# Mutating a minibinder against a Sphingomonas DUF4168 protein

The site on this DUF4168 domain-containing protein, from an unclassified Sphingomonas, mixes hydrophobic side chains with several arginines on a largely helical surface. A binder must cover the nonpolar patches while accommodating the charges between them. All structures and binding effects described here were computed, and no binder was made or assayed.

Target sequence: MAMTKCLIGPAAAFSAVVWPAAIPAQDAPLNPSYSQRDIHQYASALFEILAVRRVADGRLKAAPAAERPLIQRQAQTAMTTILAKHGLDEASFNRITAEVQRRPALRRDVRQQVMREGVGF

Starting 63-residue binder: MILPHRSALGYLFDLLTQDGASPRARRRLRRYFRRVDRANPGAAGFTPRERREYREILREIAA

Each candidate was built from the current lead, initially the starting binder, and compared with it. Residues belong to the binder unless identified as the target's.

## Methionine in place of Ser7, arginine in place of Leu15

This candidate was predicted to impair binding severely, and it yielded no reliable complex. Ser7 had only grazed target Arg53, but Leu15, in the first helix, had rested against target Arg107, Val110, Arg111 and Val114. A positive charge among those arginines was plausibly unfavorable.

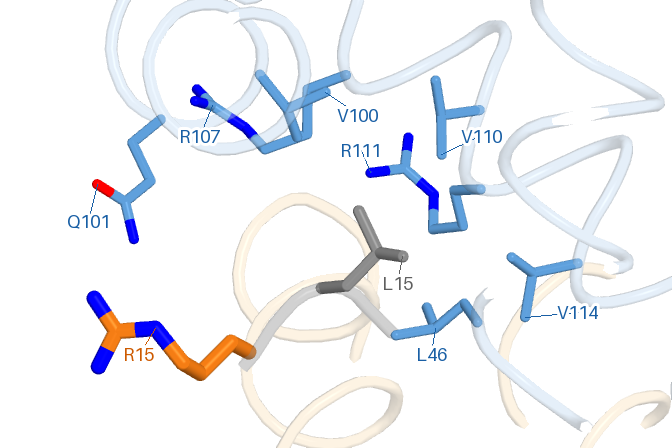
Arginine in place of Leu15, overlaid near target Arg107, Val110, Arg111 and Val114, with the old side chain gray, the new one orange and the target blue. Each close-up shows one of several predicted models, with close polar atoms joined by dashes; a bond that most other predictions lack is treated as absent in the text.

## Glutamine in place of Leu3, phenylalanine in place of Leu9, methionine in place of Arg51, valine in place of Ile61

Predicted binding was greatly reduced, and the binder shifted. In the N-terminal loop, polar Gln3 gave up leucine's packing against target Ile49 and Phe93. In the third helix, Met51 lost a hydrogen bond to target Phe121, and the shorter Val61 scarcely reached target Met115. Phe9's new contact with target Arg54 evidently did not compensate.

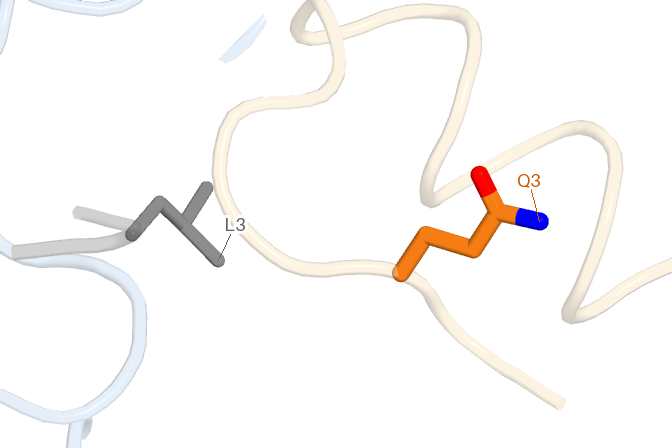
Glutamine in place of Leu3, with no target residue close enough to draw.

## Aspartate in place of Leu9, arginine in place of Gln18

These mutations were predicted to improve binding, and the candidate became the current lead. Asp9 gave a previously unengaged first-helix position a salt bridge to target Arg54. Arg18, in the loop after that helix, hydrogen-bonded to the backbone of target Gln101 and still lay against target Arg107, despite their like charges. Either new interaction could have contributed.

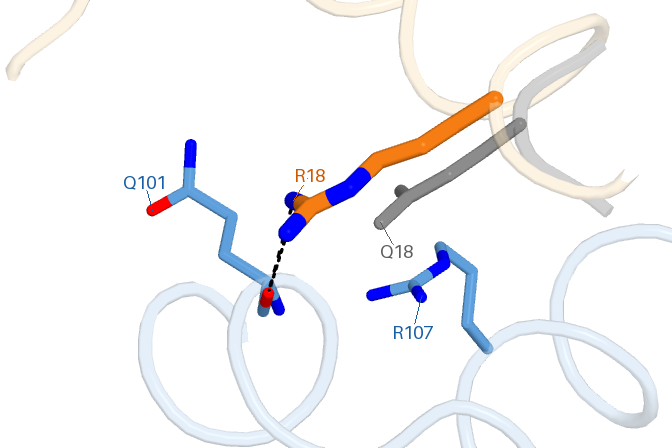
Arginine in place of Gln18, with target Gln101 and Arg107.

## Methionine in place of Ile2, glutamate in place of Asp9, leucine in place of Arg51

Predicted binding fell sharply. Glu9 kept the salt bridge, and Leu51 still met target Phe121. Met2 retained part of isoleucine's hydrophobic pocket but lost target Ile49, Gln76 and Thr80, suggesting that a branched side chain fitted better.

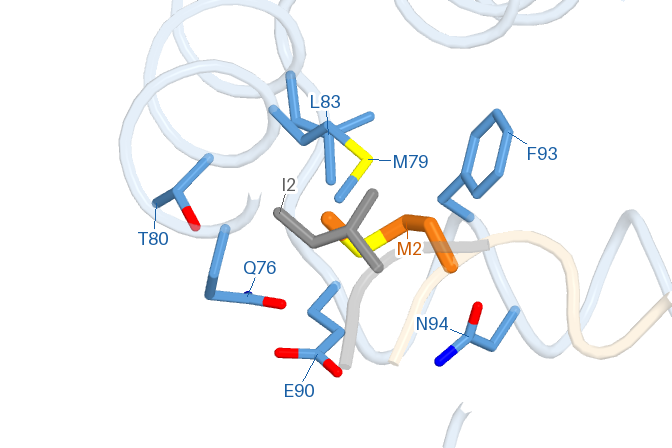
Methionine in place of Ile2, with target Met79, Leu83, Glu90 and Phe93.

## Alanine in place of His5, Arg26 and Val36, histidine in place of Gly45

Predicted binding was improved, making this candidate the current lead. Ala5 preserved a backbone hydrogen bond to target Arg53, Ala26 stayed off the interface, and Ala36 and His45 made only glancing contacts. Ala8, Asp9 and Leu12 newly met target Phe121, but the mutated residues' own contacts did not explain the gain.

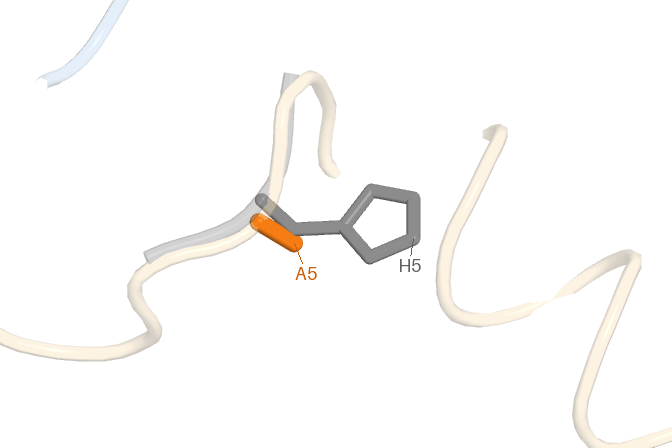
Alanine in place of His5, with no target residue close enough to draw.

## Histidine in place of Leu12, lysine in place of Ala62

The pair was predicted to impair binding. In the first helix, His12 kept leucine's contact with target Leu50 but lost target Phe121, while Lys62 packed against target Met115. A polar ring may have suited the nonpolar surface around target Leu50 poorly.

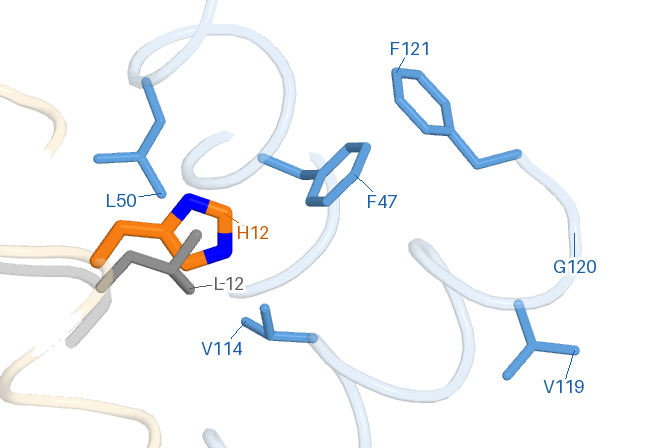
Histidine in place of Leu12, with target Leu50 and Phe121.

## Histidine in place of Ala5, glutamate in place of Asp37

Predicted binding was essentially unchanged, and the current lead was kept. Position 5 bonded to target Arg53 through its backbone with either side chain. In the second helix, Glu37 traded a salt bridge with target Arg54 for one with target Lys61, apparently an even exchange.

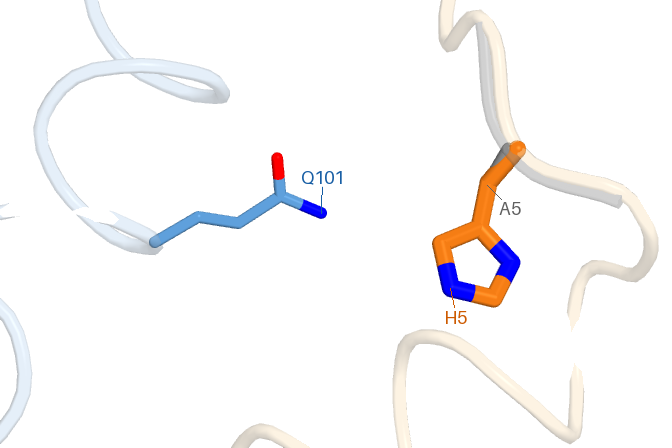
Histidine in place of Ala5, with target Gln101.

## Serine in place of Ala5, lysine in place of Arg6, glutamine in place of Arg18, phenylalanine in place of Tyr54

This combination was predicted to impair binding substantially. Gln18 lost the hydrogen bond to target Gln101, and Phe54, lacking tyrosine's hydroxyl, lost one to the backbone of target Val119. The backbone bond to target Arg53 passed from position 5 to Lys6. The cost could not be assigned to one mutation.

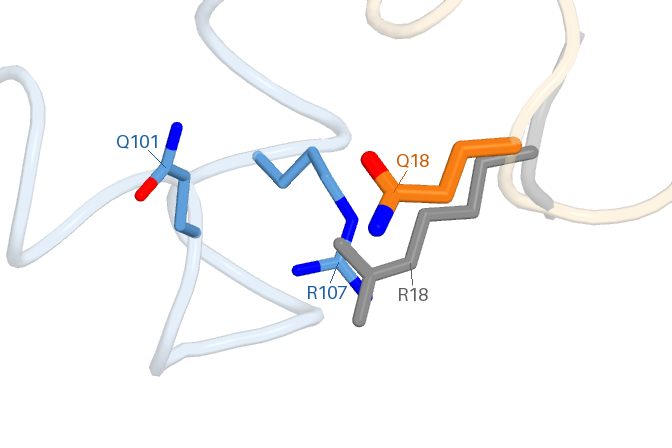
Glutamine in place of Arg18, with target Gln101 and Arg107.

## Alanine in place of Gly10, glutamine in place of Arg18

A large reduction in binding was predicted. Position 10, in the first helix, made no lasting contact in either form, whereas Gln18 again failed to bond to target Gln101. Arginine's longer reach probably mattered, although an indirect effect of Ala10 remained possible.

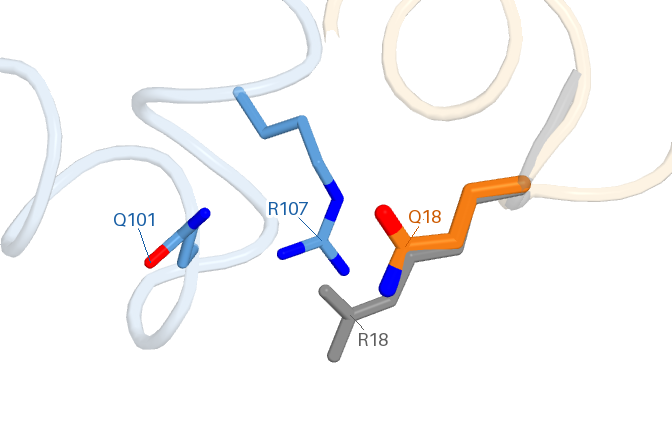
Glutamine in place of Arg18, with target Gln101 and Arg107.

## Glutamine in place of Arg6, asparagine in place of Ser7, tyrosine in place of Phe33

Predicted binding was much reduced. Loop positions 6 and 7 still only brushed the target, while Tyr33, in the second helix, lost phenylalanine's contact with target Phe121. Ile2 also lost target Gln76. These modest changes did not readily explain so large an effect.

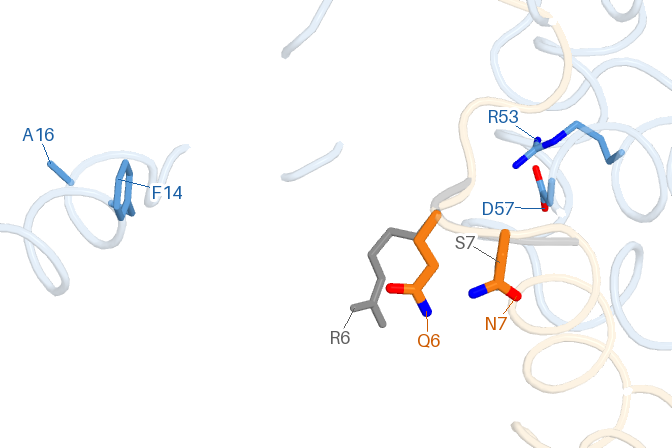
Glutamine in place of Arg6 and asparagine in place of Ser7, with target Arg53 and Asp57.

## Alanine in place of Pro4, phenylalanine in place of Leu16, threonine in place of Ala43, glutamate in place of Ala44

Together these were predicted to impair binding markedly. Ala4 lost proline's packing against target Asn94. In the loop before the third helix, Thr43 lost a backbone bond to target Arg54, and Glu44 placed a charge near nonpolar target Ala51 and Val55. Phe16 extended leucine's contact with target Met115 to target Arg111 and Val114, without rescuing the candidate.

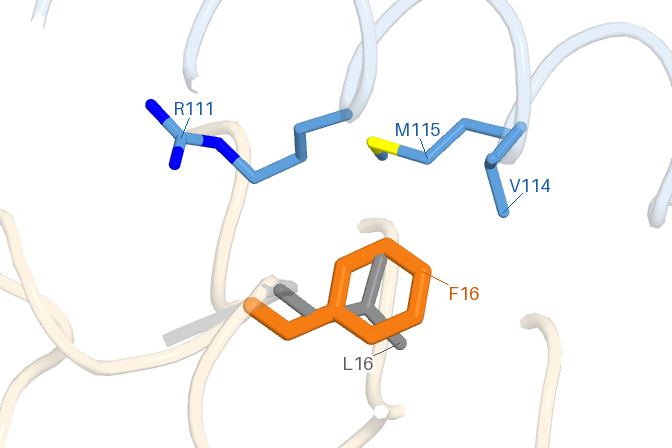
Phenylalanine in place of Leu16, with target Arg111, Val114 and Met115.

## Tyrosine in place of Asp19, valine in place of Arg30

Predicted binding dropped steeply, with no dependable binding mode. Arg30 had lain outside the interface, whereas loop residue Asp19 had formed salt bridges with target Arg107 and Arg111. Removing its negative charge was the likelier cause.

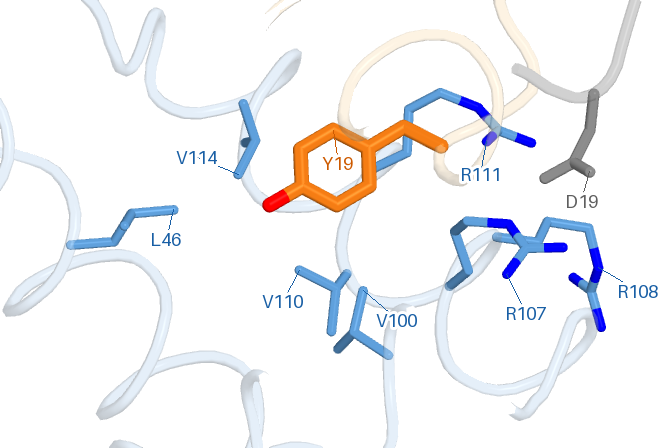
Tyrosine in place of Asp19, overlaid near target Arg107 and Arg111.

## Lysine in place of Leu12, leucine in place of Phe13, glycine in place of Arg18, alanine in place of Leu58

The candidate was predicted to impair binding heavily. Gly18 forfeited the bond to target Gln101, and Ala58, in the third helix, no longer reached target Met115. Lys12 kept leucine's contacts but brought a charge to a hydrophobic patch. Position 13 remained off the interface.

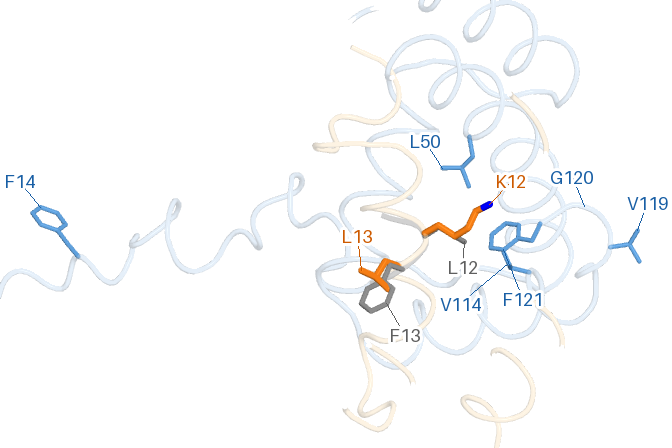
Lysine in place of Leu12 and leucine in place of Phe13, with target Leu50 and Phe121.

## Methionine in place of Leu3, lysine in place of Tyr11, glutamate in place of Asp19 and Arg51

Predicted binding was far weaker, and no credible complex emerged. Tyr11, in the first helix, had hydrogen-bonded to target Tyr42 and packed against target Leu46 and Thr97, a role lysine would probably fill poorly. The other mutations also replaced interface residues, so no single cause was established.

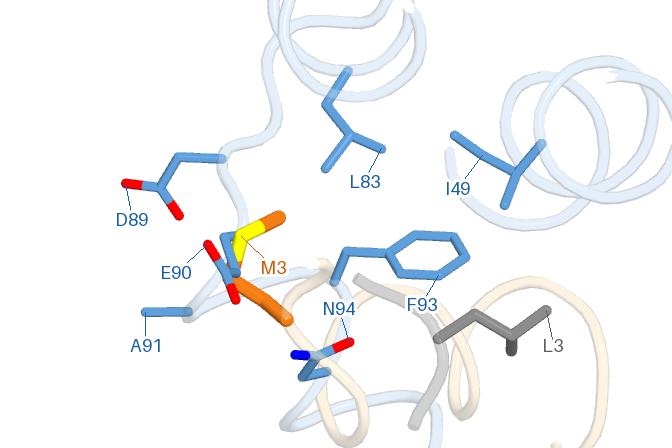
Methionine in place of Leu3, overlaid near target Ile49, Phe93 and Asn94.

## Lysine in place of Arg6, phenylalanine in place of Tyr32, proline in place of Ala44

Improved binding was predicted, and this candidate became the current lead. Where alanine had only skimmed the surface, Pro44 packed against target Ala51 and Val55 and made a backbone hydrogen bond to target Arg54. Its nonpolar ring may also have stiffened the loop. Lys6 stayed peripheral and Phe32 made no steady contact, leaving proline the likeliest contributor. The first helix lost its contacts with target Phe121, suggesting that they were dispensable.

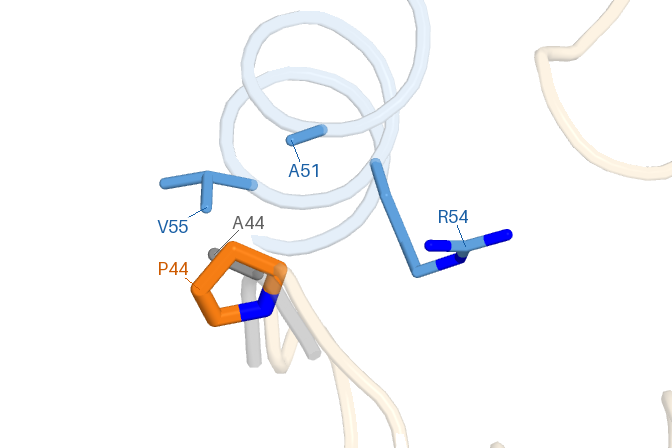
Proline in place of Ala44, with target Ala51, Arg54 and Val55.

## Lysine in place of Leu16, aspartate in place of Phe46

These mutations were predicted to impair binding drastically, leaving the binder without a reliable placement. Leu16 had covered target Met115, and loop residue Phe46 had lightly touched target Arg54. Lysine near target Arg111 may have been repelled, and losing the aromatic ring may have unsettled the loop.

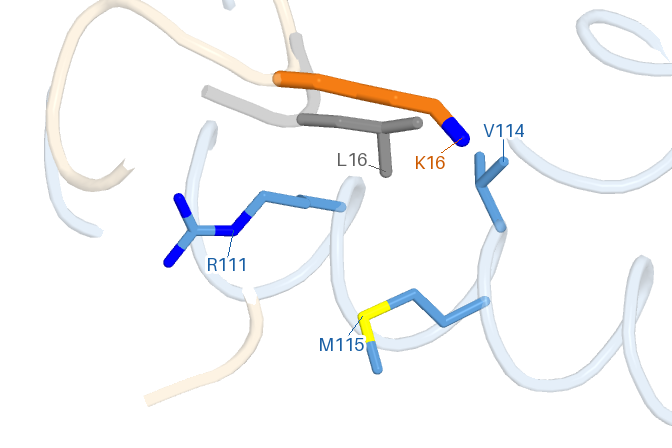
Lysine in place of Leu16, overlaid near target Arg111, Val114 and Met115.

## Lysine in place of Ile2, phenylalanine in place of Leu3

Predicted binding was reduced. Lys2 abandoned the hydrophobic pocket and made only a backbone bond to target Asn94. Met1 took over contacts with target Met79 and Leu83, and Phe3 added packing against target Leu46, which may have limited the loss.

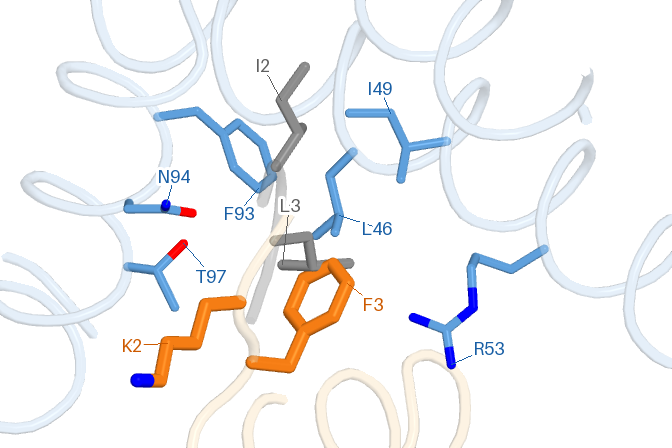
Lysine in place of Ile2 and phenylalanine in place of Leu3, with target Leu46, Ile49, Phe93 and Asn94.

## Methionine in place of Ile2, tryptophan in place of Gly42, leucine in place of Pro44

A pronounced loss of binding was predicted. Met2 again missed target Ile49, Gln76 and Thr80. Leu44 kept proline's packing but not its backbone bond to target Arg54, and Trp42's contact with target Gly58 apparently did not offset these losses.

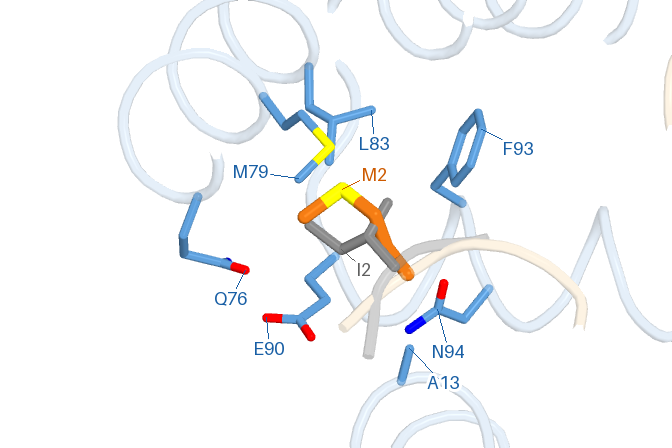
Methionine in place of Ile2, with target Met79, Leu83, Glu90 and Phe93.

## The final design and what the target wants

The best design carried forward Ala5, Lys6, Asp9, Arg18, Ala26, Phe32, Ala36, Pro44 and His45. It was predicted to bind far better than the starting binder, through a confidently modelled interface.

Final sequence: MILPAKSADGYLFDLLTRDGASPRAARRLRRFFRRADRANPGAPHFTPRERREYREILREIAA

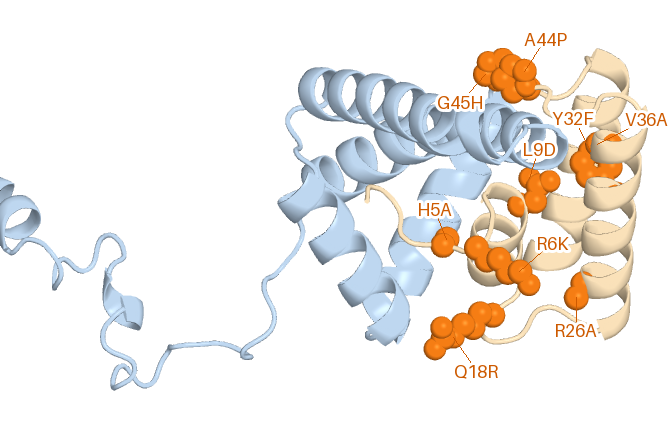
The final complex, with the target pale blue, the binder pale orange and side chains differing from the start as orange spheres.

The predictions favored branched hydrophobic residues on the nonpolar patches: Ile2 and Leu3 around target Ile49 and Phe93, Leu12 on target Leu50, Leu15 on target Val110 and Val114, and Leu16, Leu58 and Ile61 on target Met115. They also favored Tyr11 beside target Tyr42 and Pro44 against target Ala51 and Val55.

For the charged surface, they favored Asp9 opposite target Arg54, Asp19 between target Arg107 and Arg111, and an acid at position 37. Arg18, reaching the backbone of target Gln101, was favored despite the nearby positive charge.

The predictions argued against charged or polar residues at the hydrophobic anchors, against methionine at position 2, and against replacing Arg18 or Asp19. Because mutations were always combined, these preferences for individual positions remained inferences.